# Tuning a minibinder against V-type ATP synthase subunit F

A lone tryptophan sits near the C-terminus of V-type ATP synthase subunit F from Thermoprotei, at the edge of a site otherwise rich in leucine, isoleucine and valine. A 92-residue, four-helix minibinder was varied against this site.

Target sequence: MCELSIAAIGSSRLVESFSIIGARTVIVDDPKSEEGLAKVMEAIANYKTVIIEEEIYSNVKEKLESVLSGMRYPPLIVVVPDLKNRGTSRLKDLHELLSVAVGVRLKWPR

Starting binder: SRKELERQVAETLERIVKYMDSKDAREFVRALFDFLDNGSDDDFVDLGKAFKKAMEKLSPKDAAEATMLFIRLAALAMNLIVAAAEEDEDNN

Predicted starting complex, target first:
Amino acid sequence: MCELSIAAIGSSRLVESFSIIGARTVIVDDPKSEEGLAKVMEAIANYKTVIIEEEIYSNVKEKLESVLSGMRYPPLIVVVPDLKNRGTSRLKDLHELLSVAVGVRLKWPR
Amino acid sequence: SRKELERQVAETLERIVKYMDSKDAREFVRALFDFLDNGSDDDFVDLGKAFKKAMEKLSPKDAAEATMLFIRLAALAMNLIVAAAEEDEDNN
Repeated sequence: MCELSIAAIGSSRLVESFSIIGARTVIVDDPKSEEGLAKVMEAIANYKTVIIEEEIYSNVKEKLESVLSGMRYPPLIVVVPDLKNRGTSRLKDLHELLSVAVGVRLKWPR
Repeated sequence: SRKELERQVAETLERIVKYMDSKDAREFVRALFDFLDNGSDDDFVDLGKAFKKAMEKLSPKDAAEATMLFIRLAALAMNLIVAAAEEDEDNN
């Protein structure tokens, strides 16, 4: 079994969805709580990659940066936003740009 | 900026699809387009499934490298979705 050492911290279903690629989900309901801070610090100590929802990150950022600067082998921190306001059709023009970027191996049907 | 996020998404996508055959790459890119269009949790799950299927053929080392690129791509795509949605709000 391949262990990727990834934690995903948050309260959203999007953060839980990282479990599909092997992440351990760490639920934090109240981003300002002492419990939430403790969970973040535990994940920093035990995982090589830590995905954190933006609201939680903003509340712990200063303490987190202080702890990370003192670590010999700090984890990679990946901050992800909450998508509660959903997507927009304004990104459809990207389909062609991205298809061209990968173009030789892939043609998108019209 | 949105334009910089778009460039980084394209660059990261190019790196990920190099781990995939053309069938897996097509499925993955289709799922990415669906996620970018809708911003839904279900579309992200579909994107993750397409990624996981493609990684089954790889060595543990290559799969780990590709997974780090996937996490980067996901964060970039999510930020791009938010940035585009915020532009709609600001223009109103």

All structures and changes in binding came from computational predictions of the interface, and none was measured. Each variant was built on and compared with the reference, the best design up to that point. Substitutions always refer to the binder.

## p.Ala25Trp + p.Gly48Met + p.Lys52Met + p.Ala84Thr

Modeling suggested that these substitutions cost the binder affinity. On helix 2, Trp25 reached target Val102, Leu106, Trp108 and Pro109, where alanine had only grazed Leu106. Both new methionines on helix 3 met target Ile20 and Ile21. However, Thr84 shifted from target Leu91 to Thr88, and binder Leu80 also left Leu91. That loss may have outweighed the added hydrophobic contact, though no substitution was isolated. The starting design remained the reference.

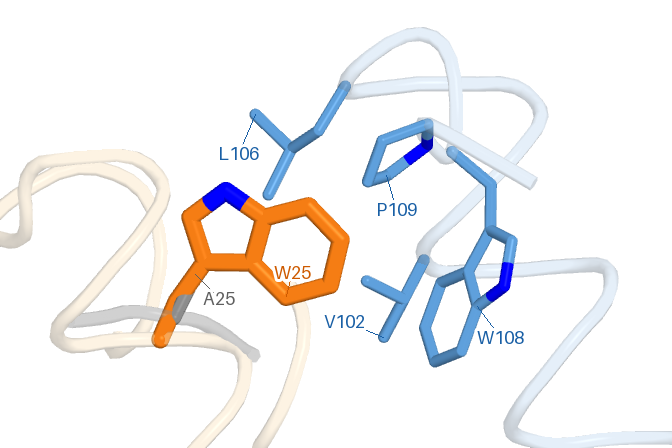
Close-up of p.Ala25Trp, with the old side chain in gray, the new one in orange, and target Val102, Leu106, Trp108 and Pro109 in blue. The close-ups each come from a single predicted structure, whose polar contacts are dashed; a bond that most other predictions lack is treated as absent in the text.

## p.Glu6Lys + p.Glu14Phe + p.Ala74Lys + p.Ala75Ser

Once these substitutions were made, the predicted grip was far looser, and no reliable complex emerged. Binder Glu6 had rested against target Leu94, and Ala74 against target Phe18. A charged lysine beside that aromatic ring was a plausible liability, but the cause remained unresolved.

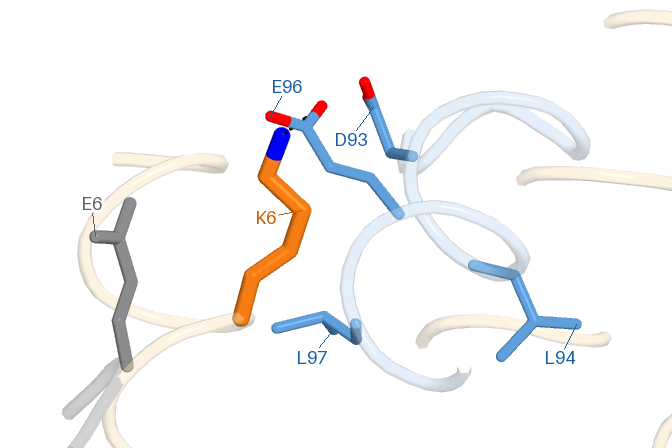
p.Glu6Lys near target Asp93, Leu94, Glu96 and Leu97.

## p.Ala84Asp

Think of this substitution as a downgrade to predicted binding. Asp84, on helix 4, still touched target Leu91 as alanine had, so no lost contact explained the result. A carboxylate pressed against leucine probably gave up water without finding a polar partner.

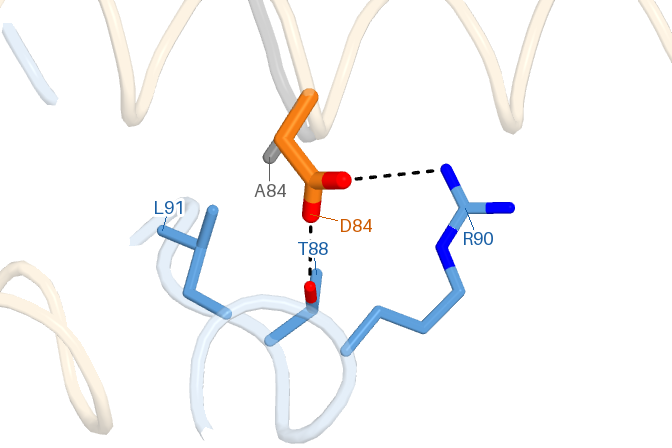
p.Ala84Asp beside target Thr88, Arg90 and Leu91.

## p.Arg26Leu + p.Arg30Gln + p.Leu36Gln + p.Phe44Tyr

Against the reference, this variant likely lost heavily on binding, and the model could not place it with confidence. Binder Leu36 had covered target Leu91, while Phe44 had lain across target Leu14, Ser17 and Phe18. Adding polar groups to both patches could have hurt, although the two arginine replacements could not be excluded.

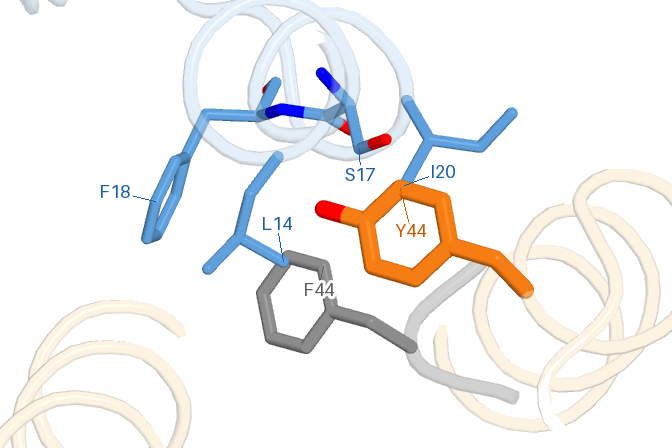
p.Phe44Tyr, laid onto the earlier design's pose, with target Leu14, Ser17, Phe18 and Ile20.

## p.Met78Ile

With this substitution present, the modeled hold stayed about the same. Isoleucine on helix 4 kept methionine's contacts with target Leu14, Val80, Pro81 and Leu83 but no longer reached Phe18, and binder Asp41 left target Leu14. A shorter aliphatic chain apparently filled enough of this hydrophobic patch. The reference kept Met78.

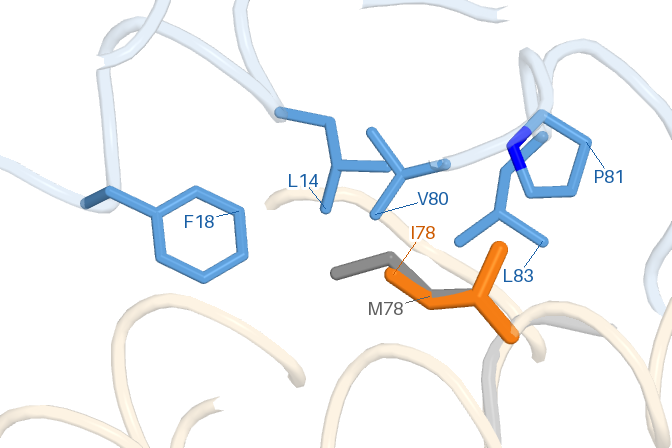
p.Met78Ile among target Leu14, Phe18, Val80, Pro81 and Leu83.

## p.Met20Glu + p.Val45Gln + p.Ala64Phe + p.Ile81Val

Modeling suggested a large loss of affinity, with no dependable binding arrangement. Only binder Ile81 had made a firm contact, with target Leu83, while the other replaced residues had skimmed the surface. The old contacts did little to explain so large an effect.

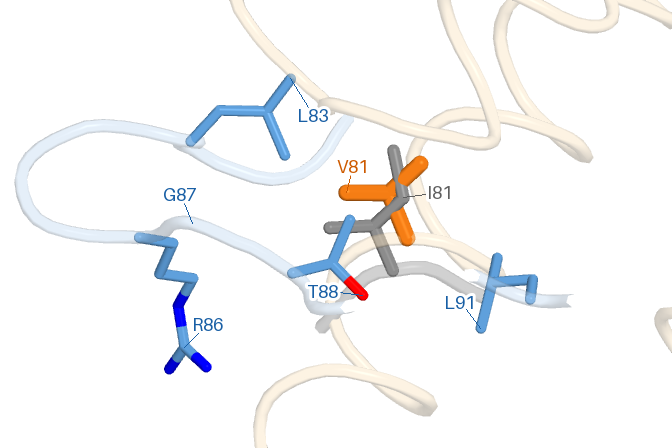
p.Ile81Val near target Leu83, Arg86, Gly87, Thr88 and Leu91.

## p.Met55Gln

Once this substitution was made, the binder was expected to grip more tightly. Met55, on helix 3, had made no lasting target contact. Glutamine lay against target Ile21 and hydrogen-bonded to its backbone. Elsewhere, binder Glu87 met target Arg90, and binder Asp41 left target Leu14.

Glutamine is similar in length to methionine but ends in an amide, which probably let it satisfy an exposed backbone group beside the hydrophobic patch. This variant became the reference.

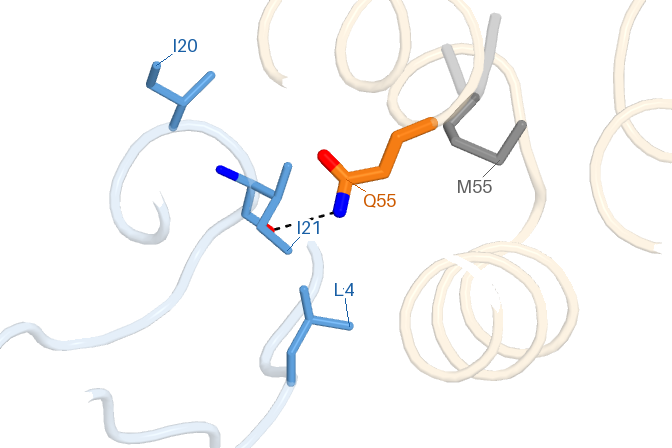
p.Met55Gln with target Leu4, Ile20 and Ile21.

## p.Gly48Leu

This substitution amounted to a neutral change in predicted binding. Where glycine on helix 3 had scarcely reached the target, leucine covered target Ser17, Phe18, Ile20 and Ile21, and binder Lys52 gained a hydrogen bond to the Ile20 backbone. Yet binder Phe44, Ile71 and Ala74 lost target Ser17, Ile21 and Phe18, respectively. Leucine seemed largely to take over surface its neighbors had already covered, and it was not retained at this step.

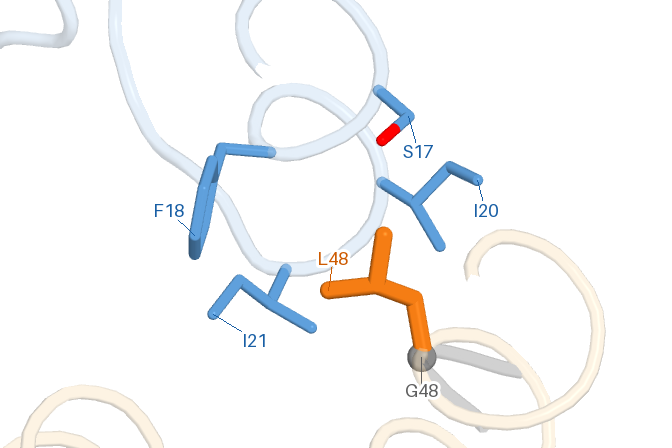
p.Gly48Leu facing target Ser17, Phe18, Ile20 and Ile21.

## p.Phe33Met

Against the reference, this variant likely tied on binding. Methionine on helix 2 preserved the contacts with target His95 and Leu98 and added Ser99, while binder Ala10 and Leu32 reached target Leu97 and Leu98, respectively. A flexible hydrophobic chain apparently served as well as the ring. Phe33 stayed in the reference.

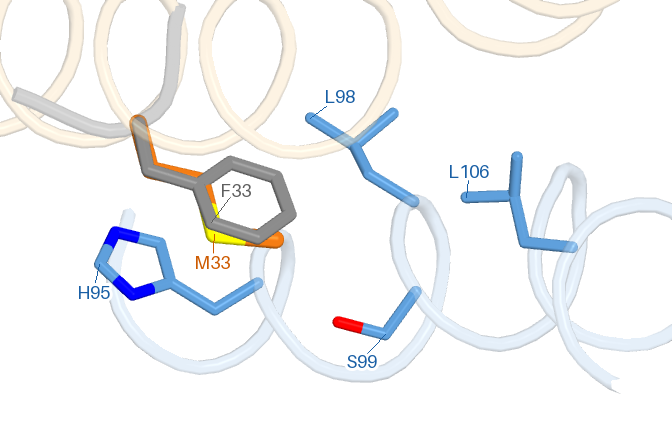
p.Phe33Met beside target His95, Leu98, Ser99 and Leu106.

## p.Phe44Arg + p.Phe51Gln + p.Ala84Lys + p.Glu87Asp

With these substitutions present, the predicted hold loosened sharply, leaving no trustworthy pose. Binder Phe44 had covered target Leu14 and Phe18, Phe51 had met target Ile21, and Ala84 had met target Leu91. Polar or charged replacements probably suited those surfaces poorly, though their effects could not be separated from shortening Glu87 beside target Arg90.

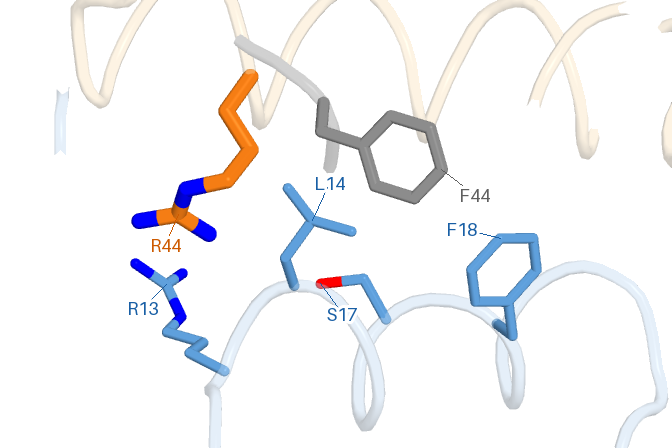
p.Phe44Arg, laid onto the earlier design's pose, with target Arg13, Leu14, Ser17 and Phe18.

## p.Asp37Tyr

Modeling suggested that the binder retained its affinity. Tyrosine on helix 2 gave up aspartate's hydrogen bond to target His95 and leaned against target Lys92, while the backbone-to-backbone bond with target Thr88 persisted. Binder Glu87 gained a salt bridge to target Arg90 as binder Glu89 lost one to target Arg86. These exchanges apparently balanced, and Asp37 was kept.

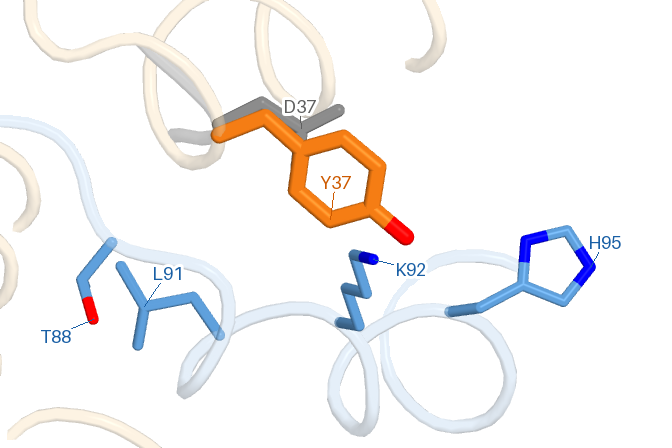
p.Asp37Tyr near target Thr88, Leu91, Lys92 and His95.

## p.Arg26Phe

Once this substitution was made, the computed grip was about as tight as before. Although binder Arg26 had touched target Leu106 in the starting design, it had no persistent contact in the reference, and phenylalanine found none either. The reference was unchanged.

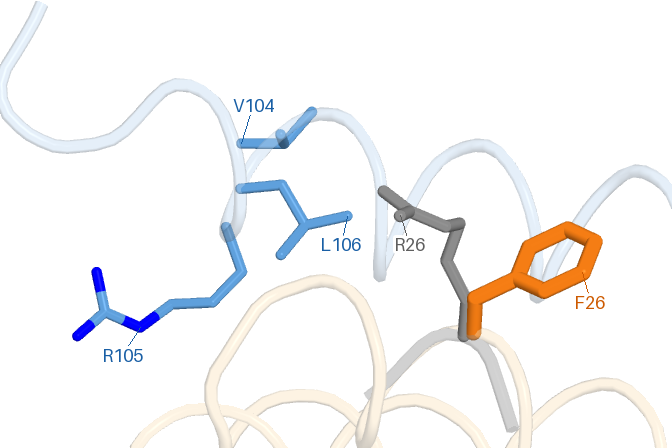
p.Arg26Phe with target Val104, Arg105 and Leu106.

## p.Arg26Ser + p.Leu32Ala + p.Phe70Leu + p.Glu86Asp

Think of this combination as a major downgrade to predicted binding. Ser26 only brushed target Val104 and Leu106, while Ala32 and Asp86 lost faint contacts with target Leu98 and Arg86, respectively. Leu70 still met target Ile21, but binder Gln55 no longer rested on it, and binder Arg2 and Glu87 left target Arg90. Shrinking Leu32 and Phe70 may have weakened the bundle's internal packing, since the direct changes seemed too modest to explain the drop.

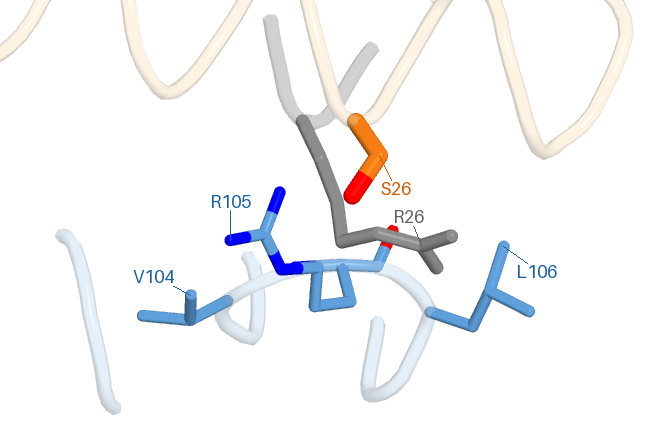
p.Arg26Ser with target Val104, Arg105 and Leu106.

## p.Phe44Leu + p.Met78Phe + p.Asn79Tyr + p.Leu80Gly

Against the reference, this variant likely lost by a wide margin, and its position on the target was uncertain. Binder Phe44 and Met78 had shared target Leu14 and Phe18, Asn79 had met target Pro81, and Leu80 had met target Leu91. The new rings may have crowded the surface around Pro81, while glycine removed a hydrophobic side chain and could have destabilized helix 4.

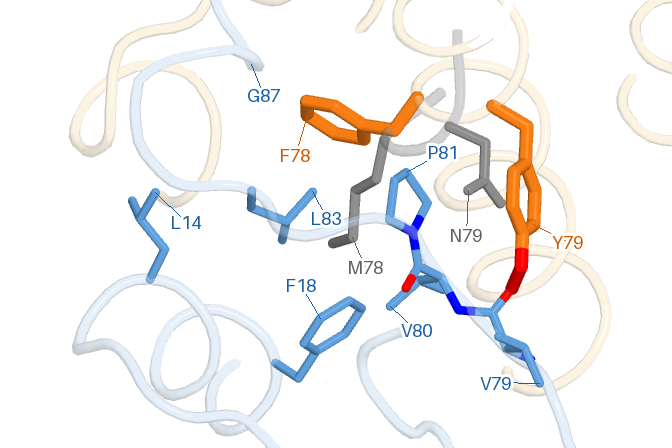
p.Met78Phe + p.Asn79Tyr with target Leu14, Phe18, Val79, Val80, Pro81, Leu83 and Gly87.

## p.Glu14Arg + p.Ile16Val + p.Asp41Glu + p.Gly48Leu

With these substitutions present, the modeled hold tightened. On helix 1, Arg14 hydrogen-bonded to the backbone of target Ala101, which glutamate had only grazed, and Val16 stayed off the interface like the isoleucine before it. Glu41 maintained the contact with target Arg13. Leu48 again covered target Ser17, Phe18, Ile20 and Ile21, with some neighboring contacts lost.

Because p.Gly48Leu alone had been neutral, the gain probably required at least one other substitution. Arginine's long reach and ability to donate a hydrogen bond made it a plausible contributor, but it was not isolated. All four were carried into the new reference.

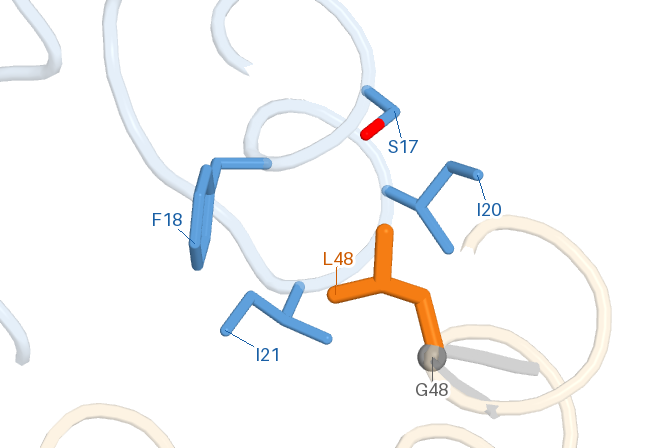
p.Gly48Leu against target Ser17, Phe18, Ile20 and Ile21.

## p.Val9Arg + p.Phe33Pro + p.Phe44Tyr + p.Glu86Arg

Modeling suggested a steep fall in affinity. Arg9 lost valine's contact with target Leu98, and Pro33 lost phenylalanine's contacts with target His95, Leu98 and Leu106. Binder Arg86 put a like charge where glutamate had formed a salt bridge with target Arg86. Binder Asp37 and Ala84 also let go of target His95 and Leu91, respectively, although Tyr44 still covered target Leu14 and Phe18. Proline may have distorted helix 2, but any of these changes could have contributed.

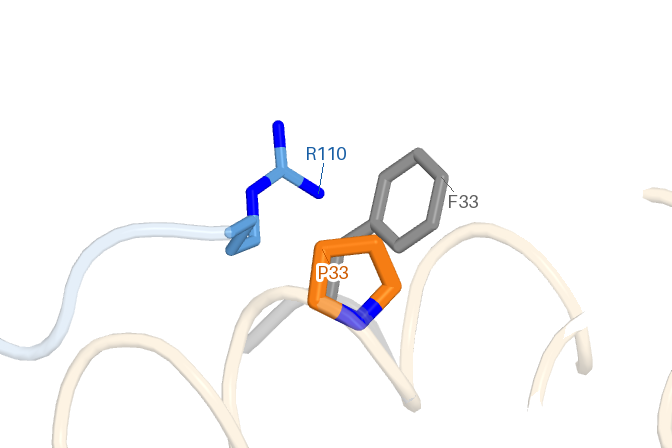
p.Phe33Pro, with the old binder laid onto the new pose and target Arg110 drawn.

## p.Gly39Leu

Once this substitution was made, the binder was predicted to grip more loosely. Gly39, in the loop between helices 2 and 3, had grazed target Leu83, and leucine merely brushed target Arg86 and Gly87. Binder Leu36, Met78 and Asn79 lost target Leu91, Phe18 and Pro81, respectively. Glycine allows backbone angles that leucine disfavors, so the substitution may have reshaped the turn and displaced nearby helices. Gly39 was kept.

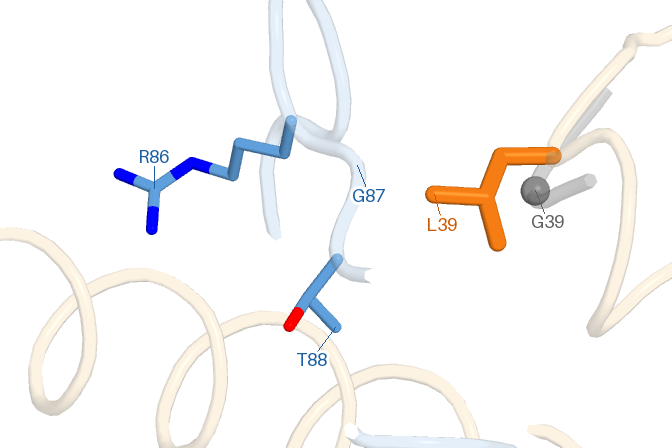
p.Gly39Leu near target Arg86, Gly87 and Thr88.

## p.Phe33Met

On the updated reference, this substitution was again neutral for predicted binding. Methionine held target His95 and Leu98 but lost Leu106, while binder Ala10 and Val29 gained target Leu97 and Val102, respectively. Small adjustments apparently compensated for the missing ring, and the reference stood.

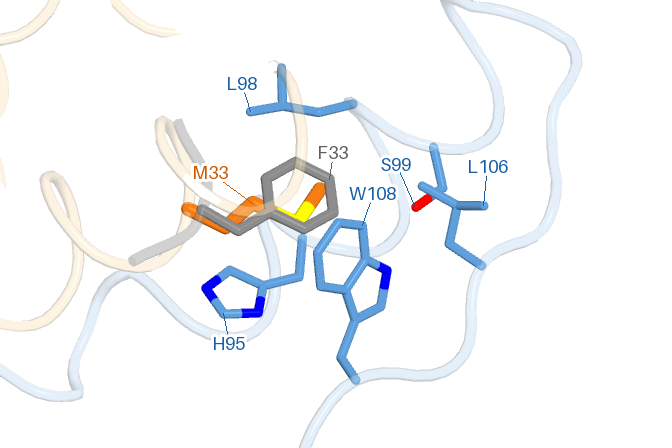
p.Phe33Met with target His95, Leu98, Ser99, Leu106 and Trp108.

## The resulting design

The best design carried p.Glu14Arg + p.Ile16Val + p.Asp41Glu + p.Gly48Leu + p.Met55Gln. It was predicted to bind better than the starting design, with a confidently modeled interface.

Final binder: SRKELERQVAETLRRVVKYMDSKDAREFVRALFDFLDNGSEDDFVDLLKAFKKAQEKLSPKDAAEATMLFIRLAALAMNLIVAAAEEDEDNN

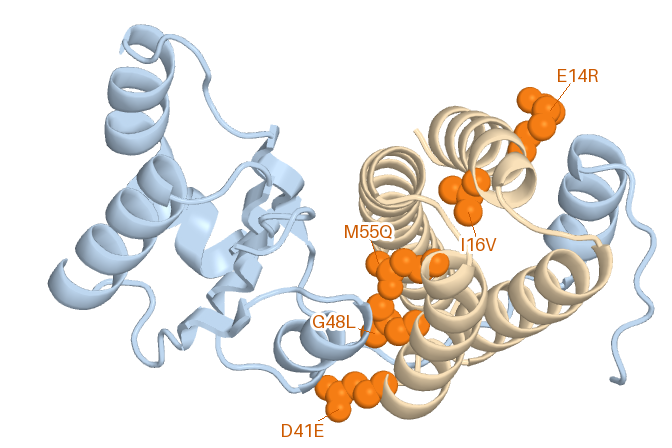
The whole final complex, with the target in pale blue, the binder in pale orange, and side chains that differ from the start as orange spheres.

## What the predictions favored

The predictions favored hydrophobic side chains across the center of the site. Binder Phe44, Leu48, Phe51, Phe70, Ile71 and Met78 covered the surface around target Leu14, Phe18 and Ile21. Binder Val9, Leu13, Val29 and Phe33 lined the stretch from target Leu98 to Leu106, and binder Leu36, Leu80 and Ala84 met target Leu91. Methionine was tolerated at binder position 33 and isoleucine at 78, whereas alanine was the best residue tried at 84.

At the margins, the models favored long polar side chains that reached the target backbone. Binder Gln55, bonded to target Ile21, gave the only gain traced to a single substitution. Binder Arg14, bonded to target Ala101, had support only as part of a group. Binder Glu86 and Glu89 supplied negative charge opposite target Arg86.

The clearest changes to avoid were aspartate at binder position 84 and leucine in place of the loop residue Gly39. Every variant that replaced Phe44 also fared far worse, though always with other substitutions present. Extra bulk alone brought no predicted benefit at binder positions 26, 37 or 48, so the predictions favored preserving the hydrophobic center and adding well-placed hydrogen bonds at its edge.